User: The target surface I want an antibody to hold is awkward: a helix lined mostly with small side chains, a glycine-containing loop beside it, and a few scattered charges. There is little to grip, so what can a binder use?

Expert: Close fit, hydrogen bonds to side chains and exposed backbone, and well-placed charge are the candidates. Which matter here has to come from testing changes.

User: The target is a DUF3558 domain-containing protein from Amycolatopsis, possibly just one domain of it. The binder is an antibody Fv, with each chain numbered sequentially.

Target sequence: MDPCSLLDPADRSTAGLNVLGVAKEINGARACDWTVPATFGVTITVDERNGLADLEVARKTATKTKVGGRDALKVADKKAADGTCAVLLGMGEKASVQIDVSNTNFTDTPLACERAVTVAGLAEPKLP

Starting heavy and light chains: VH: EVQLVESGGGLVQPGGSLRLSCAASGFSILGYAIHWVRQAPGKGLEWVAAISAIMGVTYYADSVKGRFTISADTSKNTAYLQMNSLRAEDTAVYYCSRESSDEGFAVWGQGTLVTVSS VL: DIQMTQSPSSLSASVGDRVTITCRASQDIYKYVAWYQQKPGKAPKLLIYSASNLYSGVPSRFSGSRSGTDFTLTISSLQPEDFATYYCQQYNVYPYTFGQGTKVEIK

Predicted starting complex, target first:
Amino acid sequence: MDPCSLLDPADRSTAGLNVLGVAKEINGARACDWTVPATFGVTITVDERNGLADLEVARKTATKTKVGGRDALKVADKKAADGTCAVLLGMGEKASVQIDVSNTNFTDTPLACERAVTVAGLAEPKLP
Amino acid sequence: EVQLVESGGGLVQPGGSLRLSCAASGFSILGYAIHWVRQAPGKGLEWVAAISAIMGVTYYADSVKGRFTISADTSKNTAYLQMNSLRAEDTAVYYCSRESSDEGFAVWGQGTLVTVSS
Amino acid sequence: DIQMTQSPSSLSASVGDRVTITCRASQDIYKYVAWYQQKPGKAPKLLIYSASNLYSGVPSRFSGSRSGTDFTLTISSLQPEDFATYYCQQYNVYPYTFGQGTKVEIK
């Protein structure tokens, strides 16, 4: 699955990400990165080897939630308050998609989470 | 019914300012990118600006950067185009449009005419 | 910026003719091309999106195709109501850009 294809042009426009995504590989998983200069960045990673249960490292910073009808985790380190937030979407028991948002000013973690949830909502309908 | 209605066009002198409005109904502008597209008399279409209200991000064509500001008021479900330092080449019909799914511009307003003339 | 080079700039055709209009993108834009019809004094109307998908309510005589960065709008049997100007547009990335238009005149 190509992570850069999870947001079509309308999704990118809604998300303020109407720049070209940069394909990359993170720890053997395919990813796509969008950078809005001086504002924020988004990375979508498709992990075909690890489901939500395999990602237990996030439990103390994680909140269970739903995106669409899909099981999800919202992950932020509230103590670090570093302007980053992730949303993890399940793809069955053995795969997941991770949306990472990082604000360039390294502040406003609540905003980073709102941005992450928004992007996750745009990507989720594309998942099996 | 999904609709966009532009207003605020008129005659203005070079160097002047004008604010256009794009009132939306049948959907929330918070969920979509809103665009301005213009067409000079007898000419083709030119994309001008876009806003993502939910993400707080704006984009502009080079021809208007620094002079035009796109904004949104989600409580009024309305987007705006503030046009400053107007020039004769800004004379056009201004349309607002909504981008939907992968469909490009399926929803257009009727247009509002801006004339920049001495 | 991505240039959309549209041709021809104008054409004359008879009712029933097959009409073909082309656009070339200056770089890869995948399938994200739309085609619009515009009549004098009216806003553009969407005909085709994603290079080949017919928009709802558009007559089936309109079709679109893609070969690499070359895109084509075809009207299989021109009708009197098809007298208009047609524009292609890329919507892959900002700035969105339009072709210069093709004016279709009925003989």
């Amino acid at each position: 699955m190509d992570p850069c294809s999870l947001l079509d042009p309308a999704d990118r426009s809604t998300a303020g990400l109407n720049v070209l995504g940069v394909a990359k590989e993170i720890n053997g998983a395919r990813a796509c990165d969008w950078t809005v200069p001086a504002t924020f960045g988004v990375t979508i990673t498709v992990d075909e080897r690890n489901g939500l249960a395999d990602l237990e490292v996030a439990r103390k910073t994680a909140t269970k939630t739903k995106v669409g009808g899909r099981d999800a985790l919202k992950v932020a380190d509230k103590k670090a308050a570093d302007g980053t937030c992730a949303v993890l979407l399940g793809m069955g028991e053995k795969a997941s998609v991770q949306i990472d948002v990082s604000n360039t000013n390294f502040t406003d973690t609540p905003l980073a989470c709102e941005r992450a949830v928004t992007v996750a909502g745009l990507a989720e309908p594309k998942l099996p | 019914e999904v609709q966009l209605v532009e207003s605020g066009g008129g005659l203005v002198q070079p160097g002047g300012s004008l604010r256009l409005s794009c009132a939306a109904s049948g959907f929330s502008i918070l969920g979509y990118a809103i665009h301005w597209v213009r067409q000079a008399p007898g000419k083709g279409l030119e994309w001008v600006a876009a806003i993502s209200a939910i993400m707080g991000v704006t984009y502009y064509a080079d021809s208007v950067k620094g002079r035009f500001t796109i904004s949104a008021d989600t409580s009024k479900n309305t987007a705006y185009l503030q046009m400053n330092s107007l020039r004769a080449e800004d004379t056009a019909v201004y349309y607002c449009s909504r981008e939907s799914s992968d469909e490009g511009f399926a929803v257009w307003g009727q247009g509002t005419l801006v004339t920049v003339s001495s | 910026d991505i240039q959309m080079t549209q041709s021809p700039s104008s054409l004359s055709a008879s009712v029933g003719d097959r009409v073909t209009i082309t656009c070339r993108a200056s770089q890869d834009i995948y399938k994200y091309v739309a085609w619009y019809q515009q009549k004098p004094g009216k806003a553009p109307k969407l005909l085709i999106y994603s290079a080949s998908n017919l928009y709802s309510g558009v007559p089936s005589r309109f079709s679109g195709s893609r070969s690499g960065t070359d895109f084509t709008l075809t009207i299989s049997s021109l009708q009197p109501e098809d007298f208009a100007t047609y524009y292609c547009q890329q919507y892959n990335v900002y700035p969105y850009t339009f072709g210069q238009g093709t004016k279709v005149e009925i003989k």

Expert: Every structure and every shift in binding we discuss is a prediction, not a measurement. The starting design is the current lead until something beats it.

User: The first trial combines heavy Glu99→Lys, Ser100→Gly and Ser101→Asp with light Tyr91→Phe. Glu99 lies against the target's Ala10 and hydrogen-bonds to Ser13, Ser100 grazes Ala10, Ser101 skims Asp8 and Ala10, and light Tyr91 rests on Pro9. What's the binding verdict?

Expert: Unfavorable: much weaker predicted binding, so the starting design stays. The model gives no reliable placement for the new side chains. One suspect is charge, since Asp101 would bring a negative group near the target's Asp8, but four changes together can't be separated.

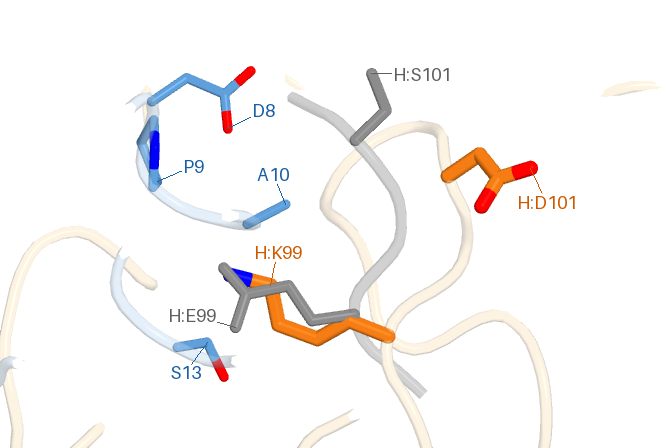
Heavy Glu99→Lys and Ser101→Asp near the target's Asp8, Pro9, Ala10 and Ser13, with old side chains in gray, new ones in orange and target residues in blue. Throughout, dashed lines are the polar contacts of just the one model drawn; the description keeps to bonds found in a majority of the models.

User: Next, heavy Ala33→Leu, Tyr59→Leu and Ser100→Thr, with light Tyr96→Gln. Ala33 sits against Ser13. Tyr59 covers Gly16 and its side chain hydrogen-bonds to that residue's backbone. Ser100 grazes Ala10, and light Tyr96 hydrogen-bonds to Ser13 and Asn18. Does this set push affinity up or down?

Expert: Down, by a large predicted margin, and the lead is unchanged. Again the new contacts can't be read with confidence. Leu59 cannot make the hydrogen bond that Tyr59 makes, which may contribute, though the set doesn't isolate it.

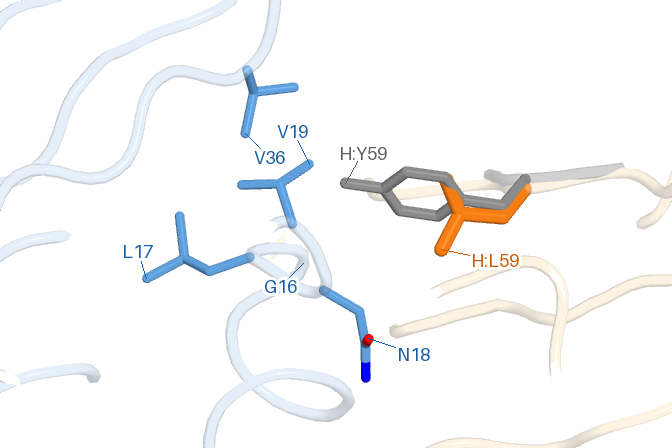
Heavy Tyr59→Leu, laid onto the earlier design's pose, near the target's Gly16, Leu17, Asn18, Val19 and Val36.

User: Now a single change, heavy Ser101→Arg. The serine only skims Asp8 and Ala10. How would binding shift if the binder took it on?

Expert: It would probably strengthen, so this becomes the current lead. Arg101 forms a salt bridge with the target's Asp11, and its side chain hydrogen-bonds to the backbone of Leu122. It also sits near Lys126, a like charge. The likely reason for the gain is the pairing of opposite charges with Asp11.

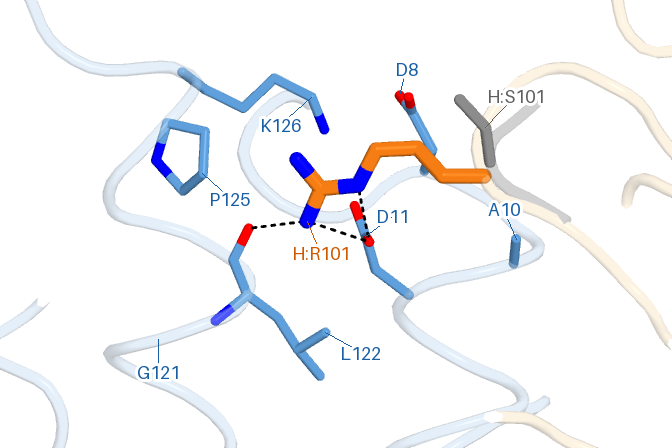
Heavy Ser101→Arg near the target's Asp11, Leu122 and Lys126.

User: On that lead, take heavy Gly31→Asn, Glu99→Phe and Arg101→Ala, plus light Val93→Arg. Gly31 comes near Thr14 only lightly, Glu99 holds Ala10 and Ser13, Arg101 has the contacts you just described, and light Val93 nestles against Val19 and Leu20. Which direction does predicted binding move?

Expert: Downward, and steeply; the lead stands. No dependable contacts emerge for the new residues. Phe99 and Ala101 both lack the polar groups that reach Ser13 and Asp11, a plausible part of the loss, but the four changes share the blame.

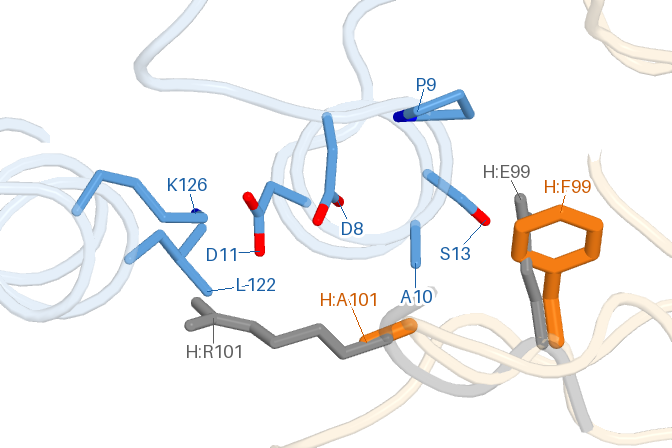
Heavy Glu99→Phe and Arg101→Ala near the target's Ala10, Asp11, Ser13, Leu122 and Lys126.

User: Then try heavy Arg101→Ala alone, giving up the Asp11 salt bridge, the Leu122 hydrogen bond and the crowding with Lys126. What's the verdict?

Expert: Unfavorable: weaker predicted binding, so Arg101 stays. Ala101 just brushes Asp8 and Ala10. With nothing else altered, the loss suggests that arginine's attractions outweigh its closeness to Lys126.

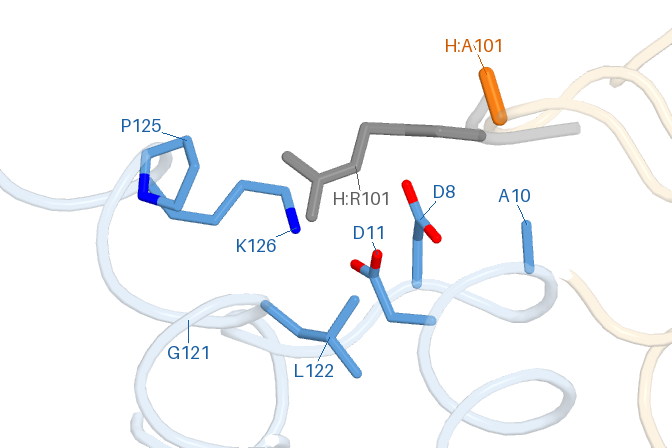
Heavy Arg101→Ala near the target's Asp11, Leu122 and Lys126.

User: Over to the light chain, with Tyr91→Ala. The tyrosine lies on the target's Pro9. I'd welcome your opinion: up or down?

Expert: Up, according to the prediction, and Ala91 joins the lead. Yet the alanine scarcely meets Pro9, so contact is lost rather than gained. The listed contacts don't explain the improvement; perhaps the smaller side chain relieves crowding.

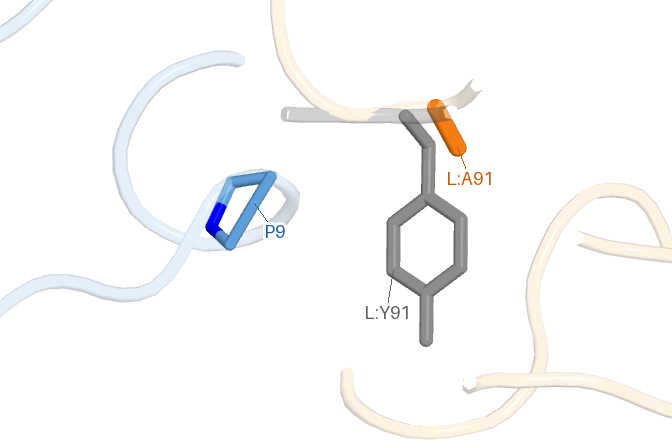
Light Tyr91→Ala near the target's Pro9.

User: Heavy Ala33→Thr is next. Ala33 sits against Ser13. How would binding shift?

Expert: It would likely weaken, and by a lot, so Ala33 is kept. The model can't place Thr33 confidently. Threonine is bulkier and more polar than alanine, and this spot against Ser13 may have no room for the extra size.

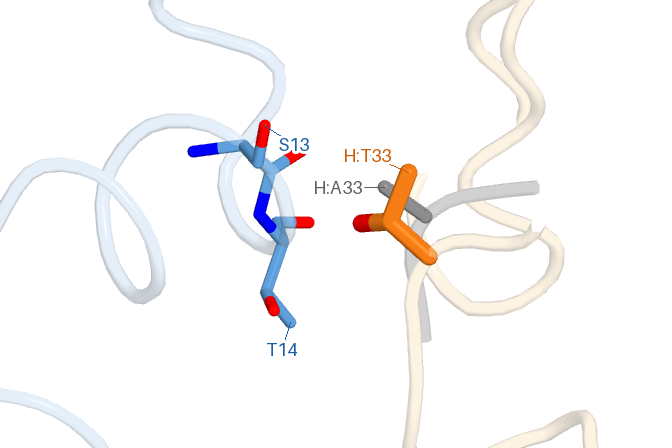
Heavy Ala33→Thr near the target's Ser13 and Thr14.

User: Now heavy Ile54→Val and Tyr59→Ala with light Tyr32→Asn and Tyr96→Val. Ile54 touches Thr118. In the current lead, Tyr59 covers Gly16 and Asn18 and its side chain hydrogen-bonds to the backbone of both. Light Tyr32 rests on Pro9, and light Tyr96 hydrogen-bonds to Ser13. Which direction?

Expert: Downward, again by a wide predicted margin, with the lead unchanged. No new contact can be trusted. Ala59 is too small to replace what Tyr59 does, a reasonable suspect, but the combination leaves each change's share unknown.

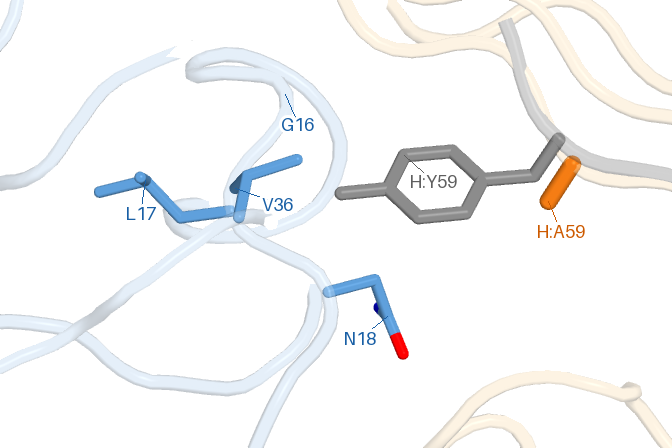
Heavy Tyr59→Ala, laid onto the earlier design's pose, near the target's Gly16, Leu17, Asn18 and Val36.

User: Take light Tyr96→Val by itself, then. It removes the hydrogen bond to Ser13. The verdict?

Expert: Unfavorable: predicted binding is weaker, and Tyr96 remains. Val96 keeps no steady contact with the target. Valine is smaller and has no aromatic ring, so it probably leaves this part of the interface poorly filled.

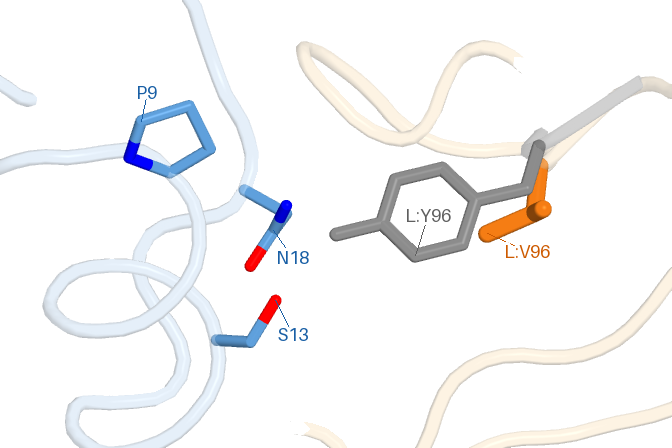
Light Tyr96→Val near the target's Pro9, Ser13 and Asn18.

User: What about heavy Glu99→Lys on its own? Glu99 still touches Ala10 and hydrogen-bonds to Ser13. Up or down?

Expert: Down, far down in the prediction, and Glu99 stays. Lys99 has no placement worth reading. The change reverses the side chain's charge, and this position may depend on the negative one.

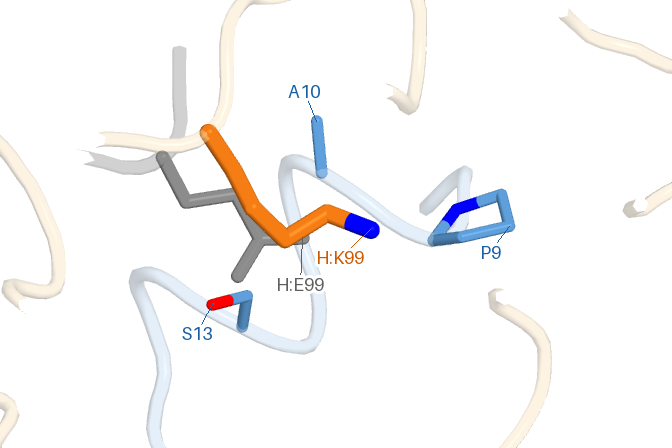
Heavy Glu99→Lys near the target's Pro9, Ala10 and Ser13.

User: Heavy Gly31→Gln? The glycine makes only slight contact with Thr14. How would binding shift?

Expert: It would probably not shift, so the lead keeps Gly31. Gln31 also meets Thr14 only slightly. The longer polar side chain seems to find nothing new to hold.

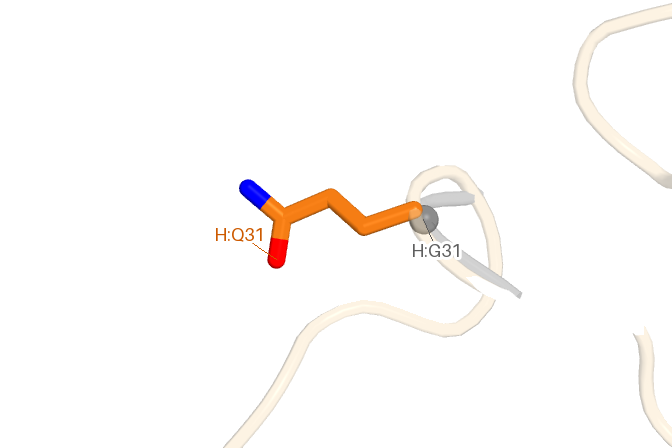
Heavy Gly31→Gln, with no target residue close enough to be drawn.

User: Another set: heavy Arg101→Ala with light Tyr55→Gln, Val93→Arg and Tyr94→Leu. Arg101 pairs with Asp11 near Lys126, and Tyr55 has no steady contact. Val93 sits on Leu20, while Tyr94 touches Asn18, hydrogen-bonds to Ser13 and makes a backbone hydrogen bond to Asn18. Which direction?

Expert: Downward, by a large predicted margin; the lead holds. The new contacts are not reliable enough to describe. Losing Arg101's charge pairing is a likely contributor, since that change alone also weakens predicted binding, but the remainder can't be divided up.

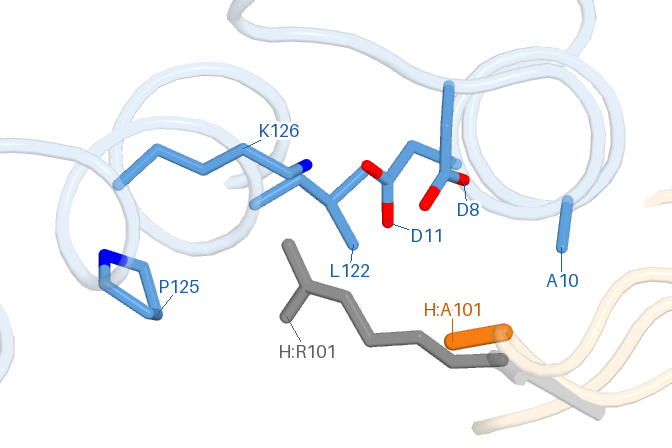
Heavy Arg101→Ala, laid onto the earlier design's pose, near the target's Asp11, Leu122 and Lys126.

User: Then heavy Leu30→Gly and Ser100→Ala with light Tyr30→Asp and Tyr96→Phe. Neither residue 30 has steady contact, Ser100 grazes Ala10, and light Tyr96 hydrogen-bonds to Ser13. What's the verdict?

Expert: Favorable: stronger predicted binding, and all four changes enter the lead. Gly30 and Asp30 still touch nothing steadily, Ala100 still grazes Ala10, and Phe96 only skims Ser13, without the hydrogen bond. The contacts don't account for the gain, and no single change can claim it. Phe96 does keep the aromatic ring that valine lacked.

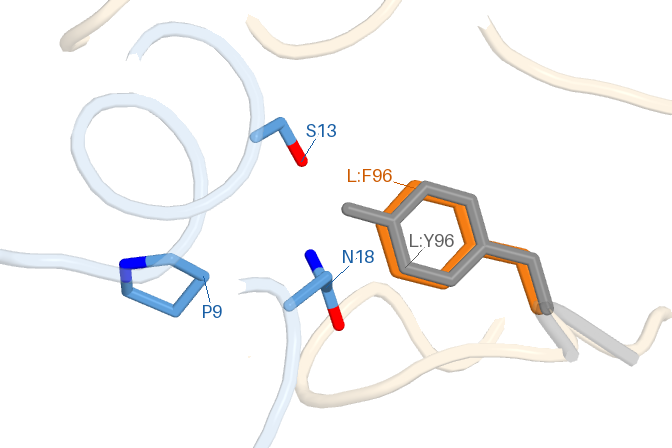
Light Tyr96→Phe near the target's Pro9, Ser13 and Asn18.

User: And heavy Glu99→His, where Glu99 touches Ala10 and hydrogen-bonds to Ser13? Up or down?

Expert: Down, in the prediction, so Glu99 stays. His99 keeps the Ser13 hydrogen bond and even spreads over Pro9, Ala10 and Ser13. More contact doesn't help here; the loss of glutamate's full negative charge may be what costs.

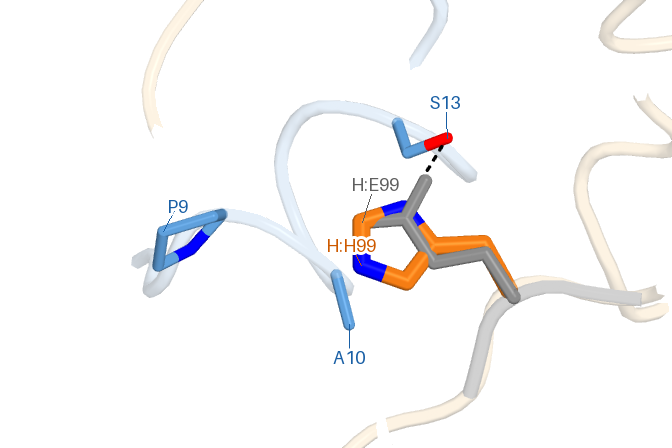
Heavy Glu99→His near the target's Pro9, Ala10 and Ser13.

User: So which design stands at the end?

Expert: The lead from the four-change set that brought in Phe96. It carries heavy Leu30→Gly, Ser100→Ala and Ser101→Arg, and light Tyr30→Asp, Tyr91→Ala and Tyr96→Phe. Its predicted binding is far stronger than the starting design's, though whether it truly binds is unknown.

Final heavy and light chains: VH: EVQLVESGGGLVQPGGSLRLSCAASGFSIGGYAIHWVRQAPGKGLEWVAAISAIMGVTYYADSVKGRFTISADTSKNTAYLQMNSLRAEDTAVYYCSREARDEGFAVWGQGTLVTVSS VL: DIQMTQSPSSLSASVGDRVTITCRASQDIDKYVAWYQQKPGKAPKLLIYSASNLYSGVPSRFSGSRSGTDFTLTISSLQPEDFATYYCQQANVYPFTFGQGTKVEIK

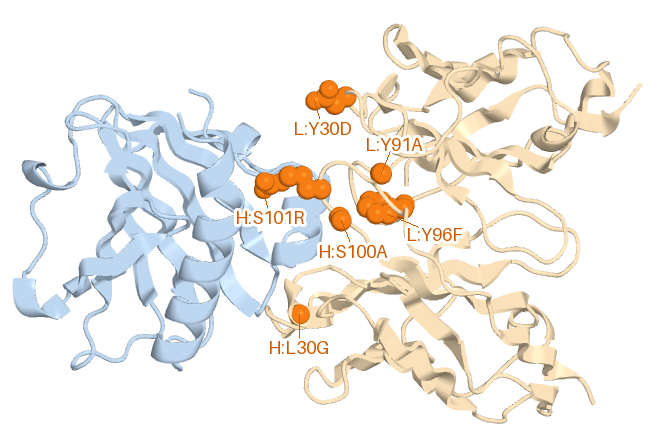
The whole final complex, with the target in pale blue, the binder in pale orange and the side chains that differ from the start as orange spheres.

User: What does this target want from a binder?

Expert: On the heavy chain, the predictions favor a long positive side chain at 101, to pair with Asp11 and reach the Leu122 backbone. They favor glutamate at 99: lysine and histidine each weaken predicted binding alone, and phenylalanine fails within a set. Position 33 wants to stay small, since threonine fails alone and leucine fails in company. Tyr59 is best kept for its hydrogen bond to the Gly16 backbone, though its replacements were tried only in sets.

Around these, Ser52 hydrogen-bonds through its side chain to the Thr14 backbone, and Met55 fills the space among Ala15, Phe40, Arg115 and Thr118. Neither was varied, so their importance is inferred from contacts alone.

On the light chain, alanine is favored over tyrosine at 91, and an aromatic residue looks suitable at 96, where valine alone is worse; phenylalanine's benefit is tied to its companions. Asn92 hydrogen-bonds to Arg12 and was never varied. Val93 against Leu20 and Tyr94 beside Ser13 and Asn18 look worth keeping, but their replacements failed only in groups.

What to avoid is bulk at heavy 33, loss of the negative charge at heavy 99 and loss of the positive one at heavy 101. Nor should contact be counted as a gain in itself: His99 adds it and is predicted to do worse, while Ala91 gives it up and is predicted to do better.